Mutating a minibinder against a DUF4878 domain-containing protein

The target is a DUF4878 domain-containing protein from Flavobacteriaceae: MKRILLYSFLLALVGCNEKKMSHTETAKAVAESFYQGDKEKLEKHTTAETYANFMTIQNLYSEDSEANFNVIQEQSDGQTAWVKFTTSFTDEPEIFKLIMEDGRWKVAERDEGEKIPF

The starting minibinder is: SEVEELVALIKARAIRNGDPEVYRKVSILEAIYRANSSYAGPVAYVLKLILEEVKRKEAAAAQ

Backbone model:
């Protein structure tokens, strides 16, 4: 009886020790990493396909050191999230889709025909 | 769209200026945008940087 309860308790403690970024924190990290040329951080927070395309785009421009990221609107159902934000680099707001992959938020491509909820 | 407008504008200037490298860069960005509009923001940003460089080269050539 006590050994079974101990094992369940230990499993719960292991799950509680991981540091998790929110969907808005992840969107910020991706936007800043893209505009500042931080390829390692960009790769960590994007899906493989999205990273490859961001790398192609980034390799065509000069680095800039300031982004001024501001969230306008966001939503999350725990598996998919959307963040609408501004930076100092674009005149129009940007929108990222994020997916939950193995306990981490990652910026991903929209599915074919998918509507932006905003 | 902003991306489509920028692509058209920069391509026309690249042809007029005889600048195949700019034309190639814009074509790559256009292809990424057309494959998935999730990249519209990053693509528009880099297109704006390219347009500003084109304007600077045109101004220098006019002197």
């Amino acid at each position: 009886m006590k050994r079974i309860l101990l094992y369940s308790f230990l499993l719960a403690l292991v799950g509680c020790n991981e540091k998790k970024m929110s969907h808005t924190e992840t969107a910020k990290a991706v936007a800043e990493s893209f505009y500042q040329g931080d390829k390692e951080k960009l790769e960590k927070h994007t899906t493989a396909e999205t990273y490859a395309n961001f790398m192609t785009i980034q390799n065509l421009y000069s680095e800039d050191s300031e982004a001024n990221f501001n969230v306008i609107q966001e939503q999350s159902d725990g598996q998919t999230a959307w963040v609408k934000f501004t930076t100092s680099f674009t005149d129009e707001p940007e929108i990222f889709k994020l997916i939950m992959e193995d306990g981490r938020w990652k910026v991903a491509e929209r599915d074919e025909g998918e509507k932006i909820p905003f | 769209s902003e991306v489509e407008e920028l692509v058209a504008l920069i391509k026309a200037r690249a042809i007029r200026n005889g600048d195949p490298e700019v034309y190639r860069k814009v074509s790559i960005l256009e292809a990424i945008y057309r494959a998935n509009s999730s990249y519209a923001g990053p693509v528009a940003y880099v297109l704006k940087l390219i347009l500003e460089e084109v304007k600077r080269k045109e101004a220098a050539a006019a002197q």

Every structure and outcome here is a model's prediction, and none has been checked by experiment.

Problem: Would Leu29Trp with Asn36Trp strengthen the starting binder's grip?

Solution: No, the predicted grip is far weaker. Binder Leu29, in helix 2, originally rests against target Ile57 and Leu60, while loop residue Asn36 hydrogen-bonds to target Glu109 and the Arg110 backbone. The variant cannot be placed reliably; either bulky ring might crowd the interface.

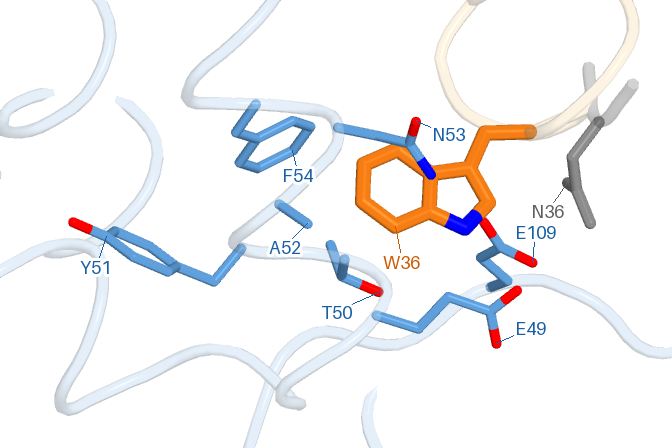
Asn36Trp is overlaid on the earlier pose near target Thr50, Asn53 and Glu109, with the old side chain gray, the new orange and target residues blue. In every panel, a dashed line is a polar contact in that particular model; the text goes by what most predictions agree on, which may be fewer bonds.

Problem: Relative to the start, is the Leu29Glu variant a tighter or looser binder?

Solution: Much looser, the model predicts, with no dependable binding position. Target Ile57 and Leu60 are nonpolar and probably cannot repay the cost of stripping water from a carboxylate.

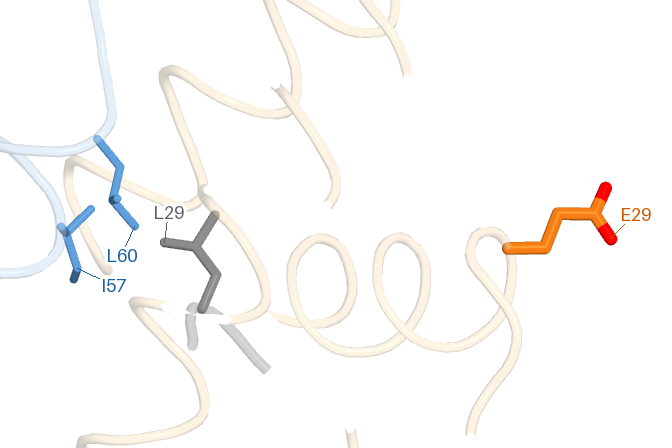
Leu29Glu is overlaid on the earlier pose beside target Ile57 and Leu60.

Problem: Is binding preserved, improved or reduced following Tyr45Phe and Val46Met in helix 3?

Solution: Predicted binding is greatly reduced. Binder Tyr45 originally meets target Phe34, Tyr35 and Phe89, and Val46 meets target Ile57. The variant's placement is uncertain, and the missing hydroxyl, the longer methionine or both could be responsible.

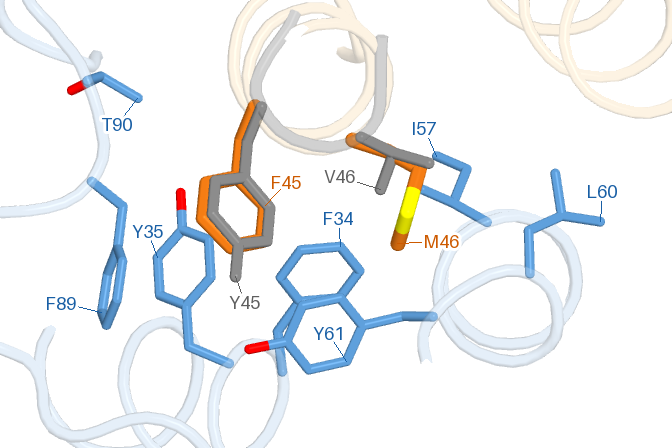
Tyr45Phe and Val46Met appear with target Phe34, Tyr35, Ile57 and Phe89.

Problem: Imagine a binder differing from the start only by Glu2Lys and Pro42Gln. How would its affinity compare?

Solution: Its predicted affinity is higher, and it becomes the current lead. In helix 3, Gln42 keeps proline's contacts with target Phe34, Phe54 and Ile57 and adds a hydrogen bond to Glu94. In helix 1, Lys2 makes no lasting contact but removes a negative charge near target Asp91 and Glu92. Either change could outweigh the contacts lost with target Leu60 and Glu109.

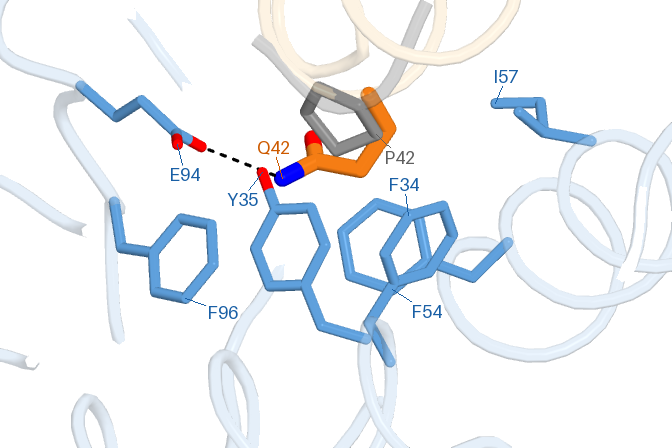
Pro42Gln appears with target Phe34, Phe54, Ile57 and Glu94.

Problem: Were the binder to carry Tyr39Phe and Val46Phe, how would it fare against the target?

Solution: Likely far worse than the current lead, with no clear bound arrangement. Binder Tyr39, in helix 3, lies against target Thr50, Asn53, Phe54 and Ile57 and hydrogen-bonds to Asn53. Phenylalanine lacks its hydroxyl, while a ring replacing Val46 may crowd target Ile57 and Tyr61.

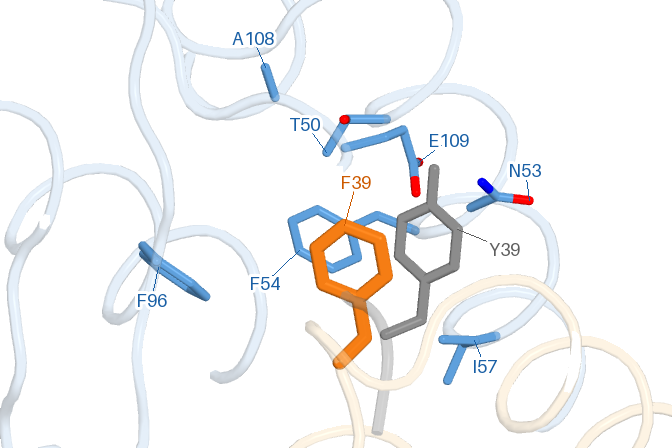
Tyr39Phe appears with target Thr50, Asn53, Phe54 and Ile57.

Problem: Would you keep the Ser38Thr variant or drop it?

Solution: Keep it; predicted binding improves, making it the current lead. Early in helix 3, threonine retains serine's hydrogen bond to the target's Arg110 backbone, though not its packing there. Binder Asn36 and Tyr39 regain contact with target Glu109, while Lys48 loses its salt bridge to target Asp91. The added methyl may settle this end of the helix more favorably.

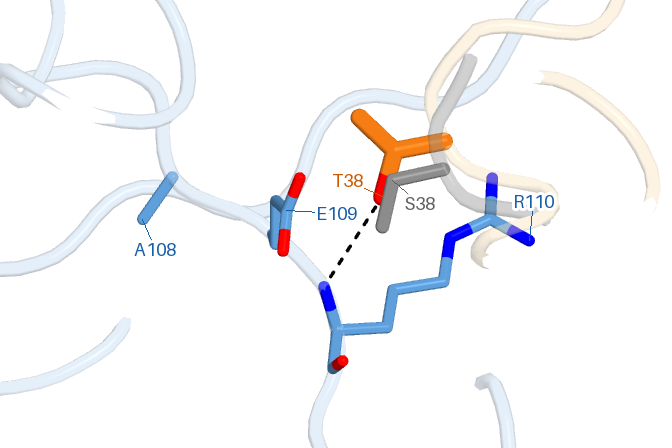
Ser38Thr appears with target Ala108, Glu109 and Arg110.

Problem: Would Val43Ile in helix 3 strengthen the grip?

Solution: No, modelled binding stays roughly where it was, and valine remains. Both side chains touch target Ile57, so the extra carbon seems to add little. Binder Lys48 recovers its salt bridge, while Gln42 loses touch with target Ile57.

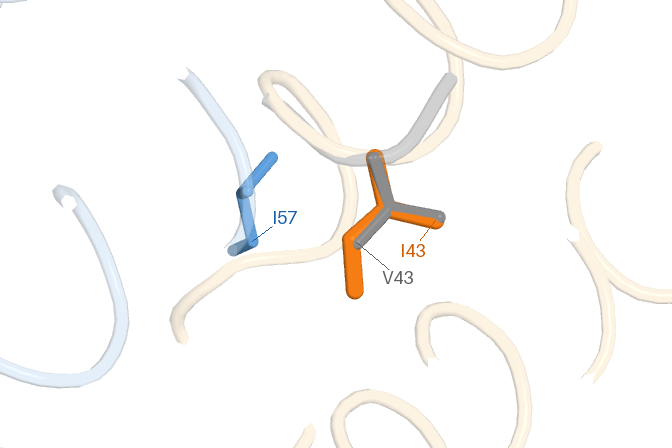
Val43Ile appears beside target Ile57.

Problem: Relative to the current lead, is a variant with Tyr39Asn and Glu53Met tighter or looser?

Solution: It is predicted to be far looser, and its position is unresolved. Asparagine is probably too short to replace binder Tyr39, which hydrogen-bonds to both target Asn53 and Glu109. Replacing binder Glu53, which touches target Tyr61 from helix 3, may also contribute.

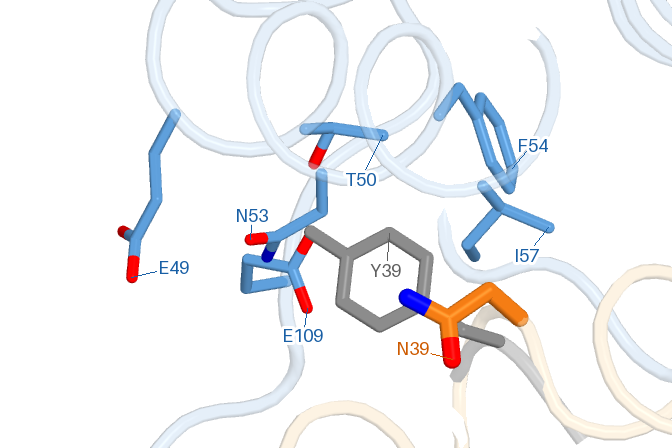
Tyr39Asn appears with target Asn53, Phe54 and Glu109.

Problem: Is binding preserved, improved or reduced following Tyr39Ala?

Solution: Reduced, according to the model. Alanine reaches only target Phe54, giving up tyrosine's wider packing and its hydrogen bonds. Binder Asn36 and Thr38 also lose their bonds to the target's Arg110 backbone. This single mutation suggests that tyrosine both grips the target and positions its neighbors.

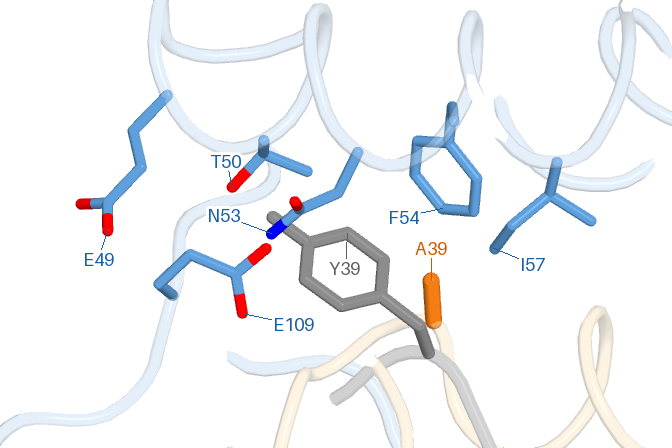
Tyr39Ala appears with target Asn53, Phe54 and Glu109.

Problem: Imagine the current lead with only Gln42Pro and Lys57Arg added. How would its affinity compare?

Solution: Computed affinity is lower. Proline gives up the hydrogen bond to target Glu94 and the contact with Phe96, and binder Thr38 loses its bond to target Arg110. Binder position 57, in helix 3, has no stable contact either way, making proline the likelier cause.

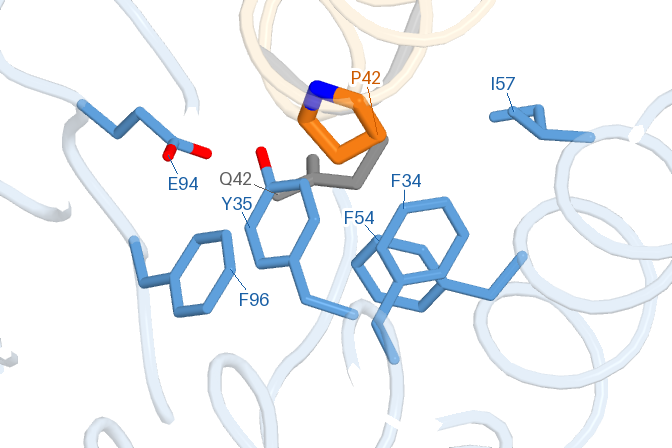
Gln42Pro appears with target Phe34, Glu94 and Phe96.

Problem: Were the binder to carry Leu9Glu and Gln42Pro, how would it fare?

Solution: Likely worse than the current lead. Proline again forfeits target Glu94 and Phe96, while binder position 9, in helix 1, stays out of steady contact. The repeated result points toward Gln42 as valuable, although neither variant changes it alone.

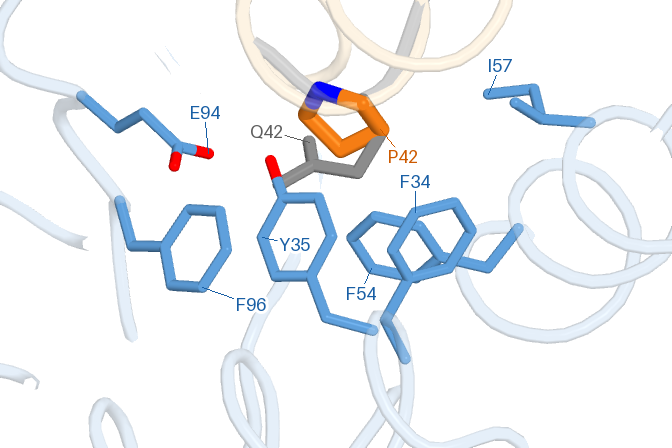
Gln42Pro appears with target Phe54, Glu94 and Phe96.

Problem: Would you keep or drop a variant with Gln42Glu and Tyr45Trp?

Solution: Drop it; predicted binding suffers badly. Glu42 packs much as glutamine does, but trades the hydrogen bond to target Glu94 for probable charge repulsion. Trp45 keeps target Tyr35 and Phe89 and adds Phe34 and Ser62, while binder Tyr39 loses target Glu109. The extra contacts do not rescue the pair, and tryptophan's own effect is unknown.

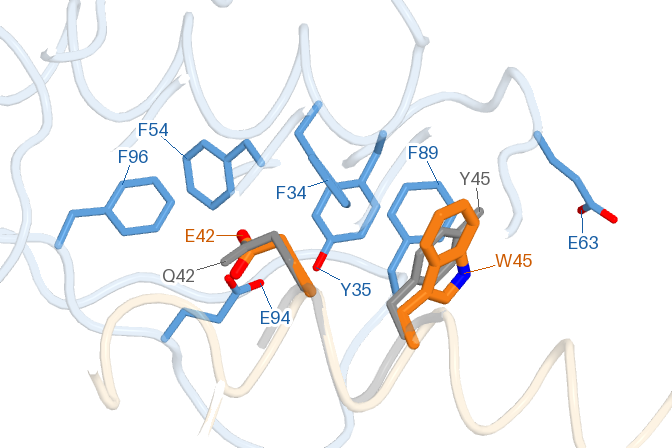
Gln42Glu and Tyr45Trp appear with target Phe34, Tyr35, Phe89 and Glu94.

Problem: Would Leu29Ala with Glu53Asp strengthen the binder's grip?

Solution: Yes, predicted binding strengthens, and this becomes the current lead. Ala29 loses leucine's contact with target Ile57 and only grazes Leu60, while binder Asp53 meets target Tyr61 as glutamate does. These contacts do not explain the gain, and neither mutation can be credited alone.

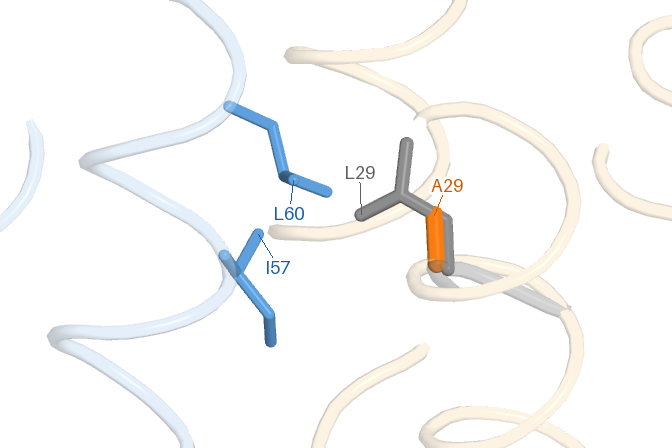
Leu29Ala appears beside target Ile57 and Leu60.

Problem: Is a variant with Lys2Glu and Lys25Gln tighter or looser than the current lead?

Solution: Neither; predicted affinity is about equal, and both lysines stay. In helix 2, Gln25 preserves the contact with target Leu60. Where Lys2 only brushes target Asp91, Glu2 lies against it and near Glu92. These like charges seem tolerated, hinting that the earlier gain owes more to Pro42Gln than to Glu2Lys.

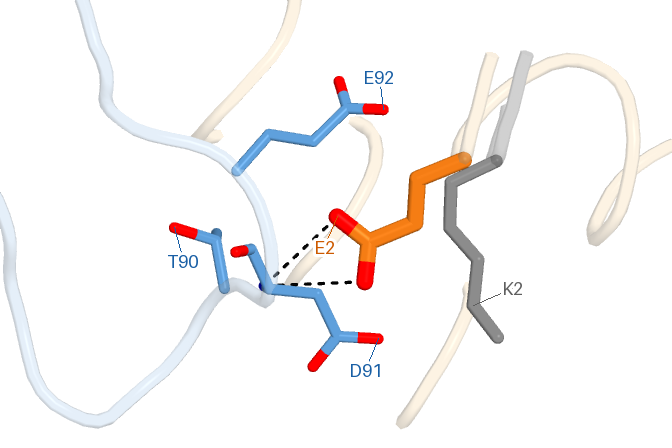
Lys2Glu appears with target Thr90, Asp91 and Glu92.

Problem: Is binding preserved, improved or reduced following Thr38Glu and Asp53Ile?

Solution: Sharply reduced, in the prediction. Glu38 still bonds to the target's Arg110 backbone, and Ile53 still meets target Tyr61. However, binder Asn36 and Ser37 lose their hydrogen bonds to Arg110. Glutamate beside arginine looks attractive but may disturb this network; isoleucine could share the blame.

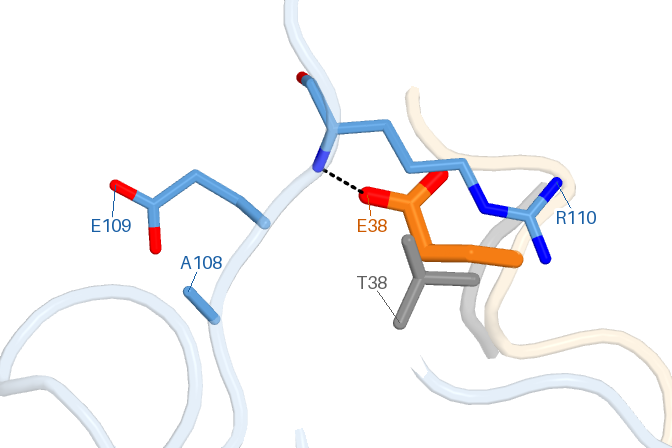
Thr38Glu appears with target Ala108, Glu109 and Arg110.

Problem: Imagine the current lead altered only by Tyr39Ile and Ile50Val. How would its affinity compare?

Solution: Expected affinity is lower. Ile39 touches target Asn53 and Phe54 but cannot supply tyrosine's hydrogen bonds, and the shorter Val50, in helix 3, nearly loses target Tyr61. Binder residues 36 to 38 give up their bonds to target Arg110, and new ones to Thr50, Asn53 and Lys97 apparently do not compensate.

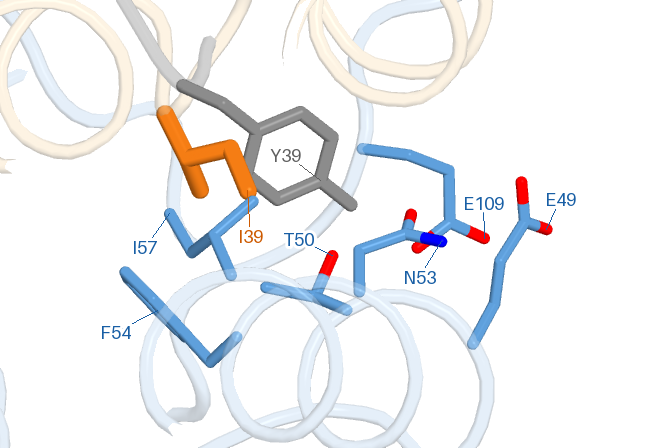
Tyr39Ile appears with target Asn53, Phe54 and Glu109.

Problem: Were the binder to carry Gln42Leu and Ile50Trp, how would it fare?

Solution: Likely worse than the current lead. Leu42 retains target Phe34, Phe54 and Phe96 but loses Ile57 and the bond to Glu94, suggesting that nonpolar packing alone falls short here. Trp50 keeps isoleucine's contact with target Tyr61, though its bulk may carry a cost too.

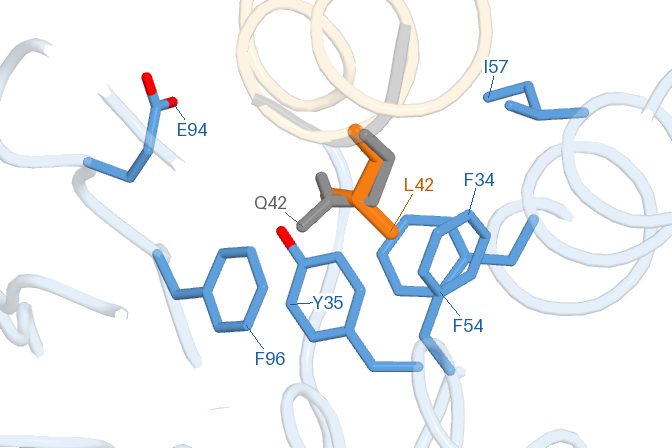
Gln42Leu appears with target Phe34, Phe54, Glu94 and Phe96.

Problem: Would you keep or drop Lys25Gln on its own?

Solution: Either would do; predicted binding hardly shifts, and the current lead stands. Both side chains rest on target Leu60, so that contact does not appear to need a charge.

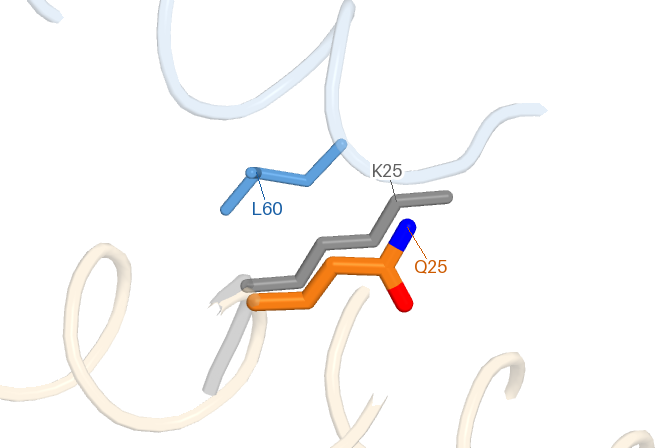
Lys25Gln appears beside target Leu60.

Problem: Would Lys25Arg with Ile32Phe, both in helix 2, strengthen the grip?

Solution: No, the modelled grip weakens greatly. Arg25 scarcely reaches target Leu60, while Phe32 keeps isoleucine's contacts with target Asn53, Thr56 and Ile57. Despite some new hydrogen bonds, binder Asn36 and Thr38 release the target's Arg110 backbone, perhaps because the larger ring displaces the nearby loop.

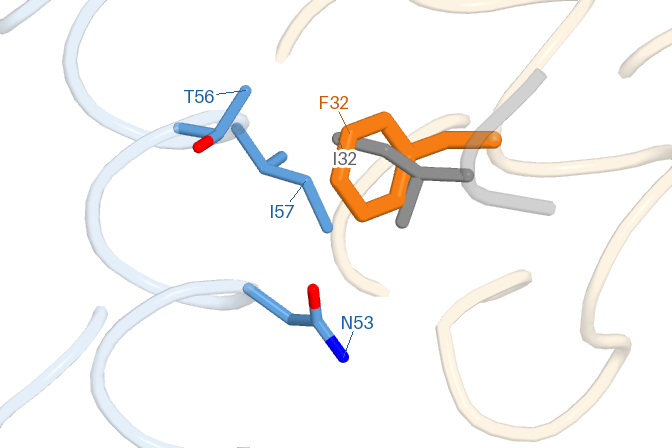
Ile32Phe appears with target Asn53, Thr56 and Ile57.

The best design overall carries Glu2Lys, Leu29Ala, Ser38Thr, Pro42Gln and Glu53Asp, and is predicted to bind far better than the start: SKVEELVALIKARAIRNGDPEVYRKVSIAEAIYRANSTYAGQVAYVLKLILEDVKRKEAAAAQ

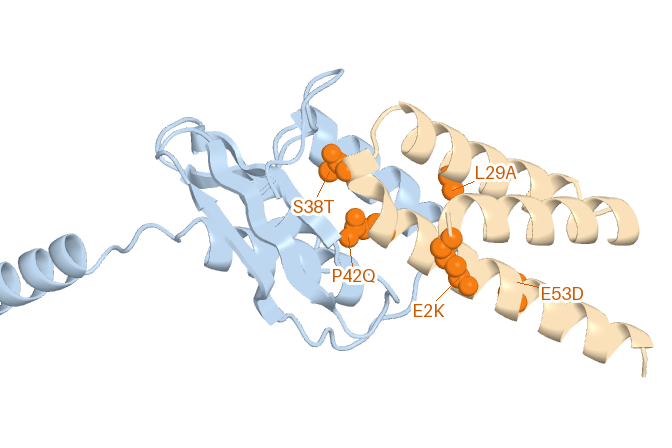
The final complex shows the target in pale blue, the binder in pale orange and the side chains that differ from the start as orange spheres.

The predictions favor an interface carried by binder helix 3 and the loop before it, with side chains that combine packing and hydrogen bonding. Tyrosine suits position 39, spanning target Phe54 and Ile57 while bonding to Asn53 and Glu109. Glutamine suits position 42, lying among the target's phenylalanines and bonding to Glu94. The binder's small polar Asn36, Ser37 and Thr38 hold target Arg110, with threonine preferred to serine at 38.

Around this core, the favored binder keeps Ile32, Val43 and Val46 against target Ile57, Tyr45 against target Tyr35 and Phe89, and Ile50 against target Tyr61. Alanine at 29 is favored together with aspartate at 53, while positions 2, 25 and 43 tolerate the alternatives tried. The predictions argue against glutamate at 29 and against losing Tyr39. Less directly, through paired mutations, they disfavor replacing Gln42, especially with an acid facing target Glu94, and introducing large side chains at binder positions 29, 32, 36, 38 or 46.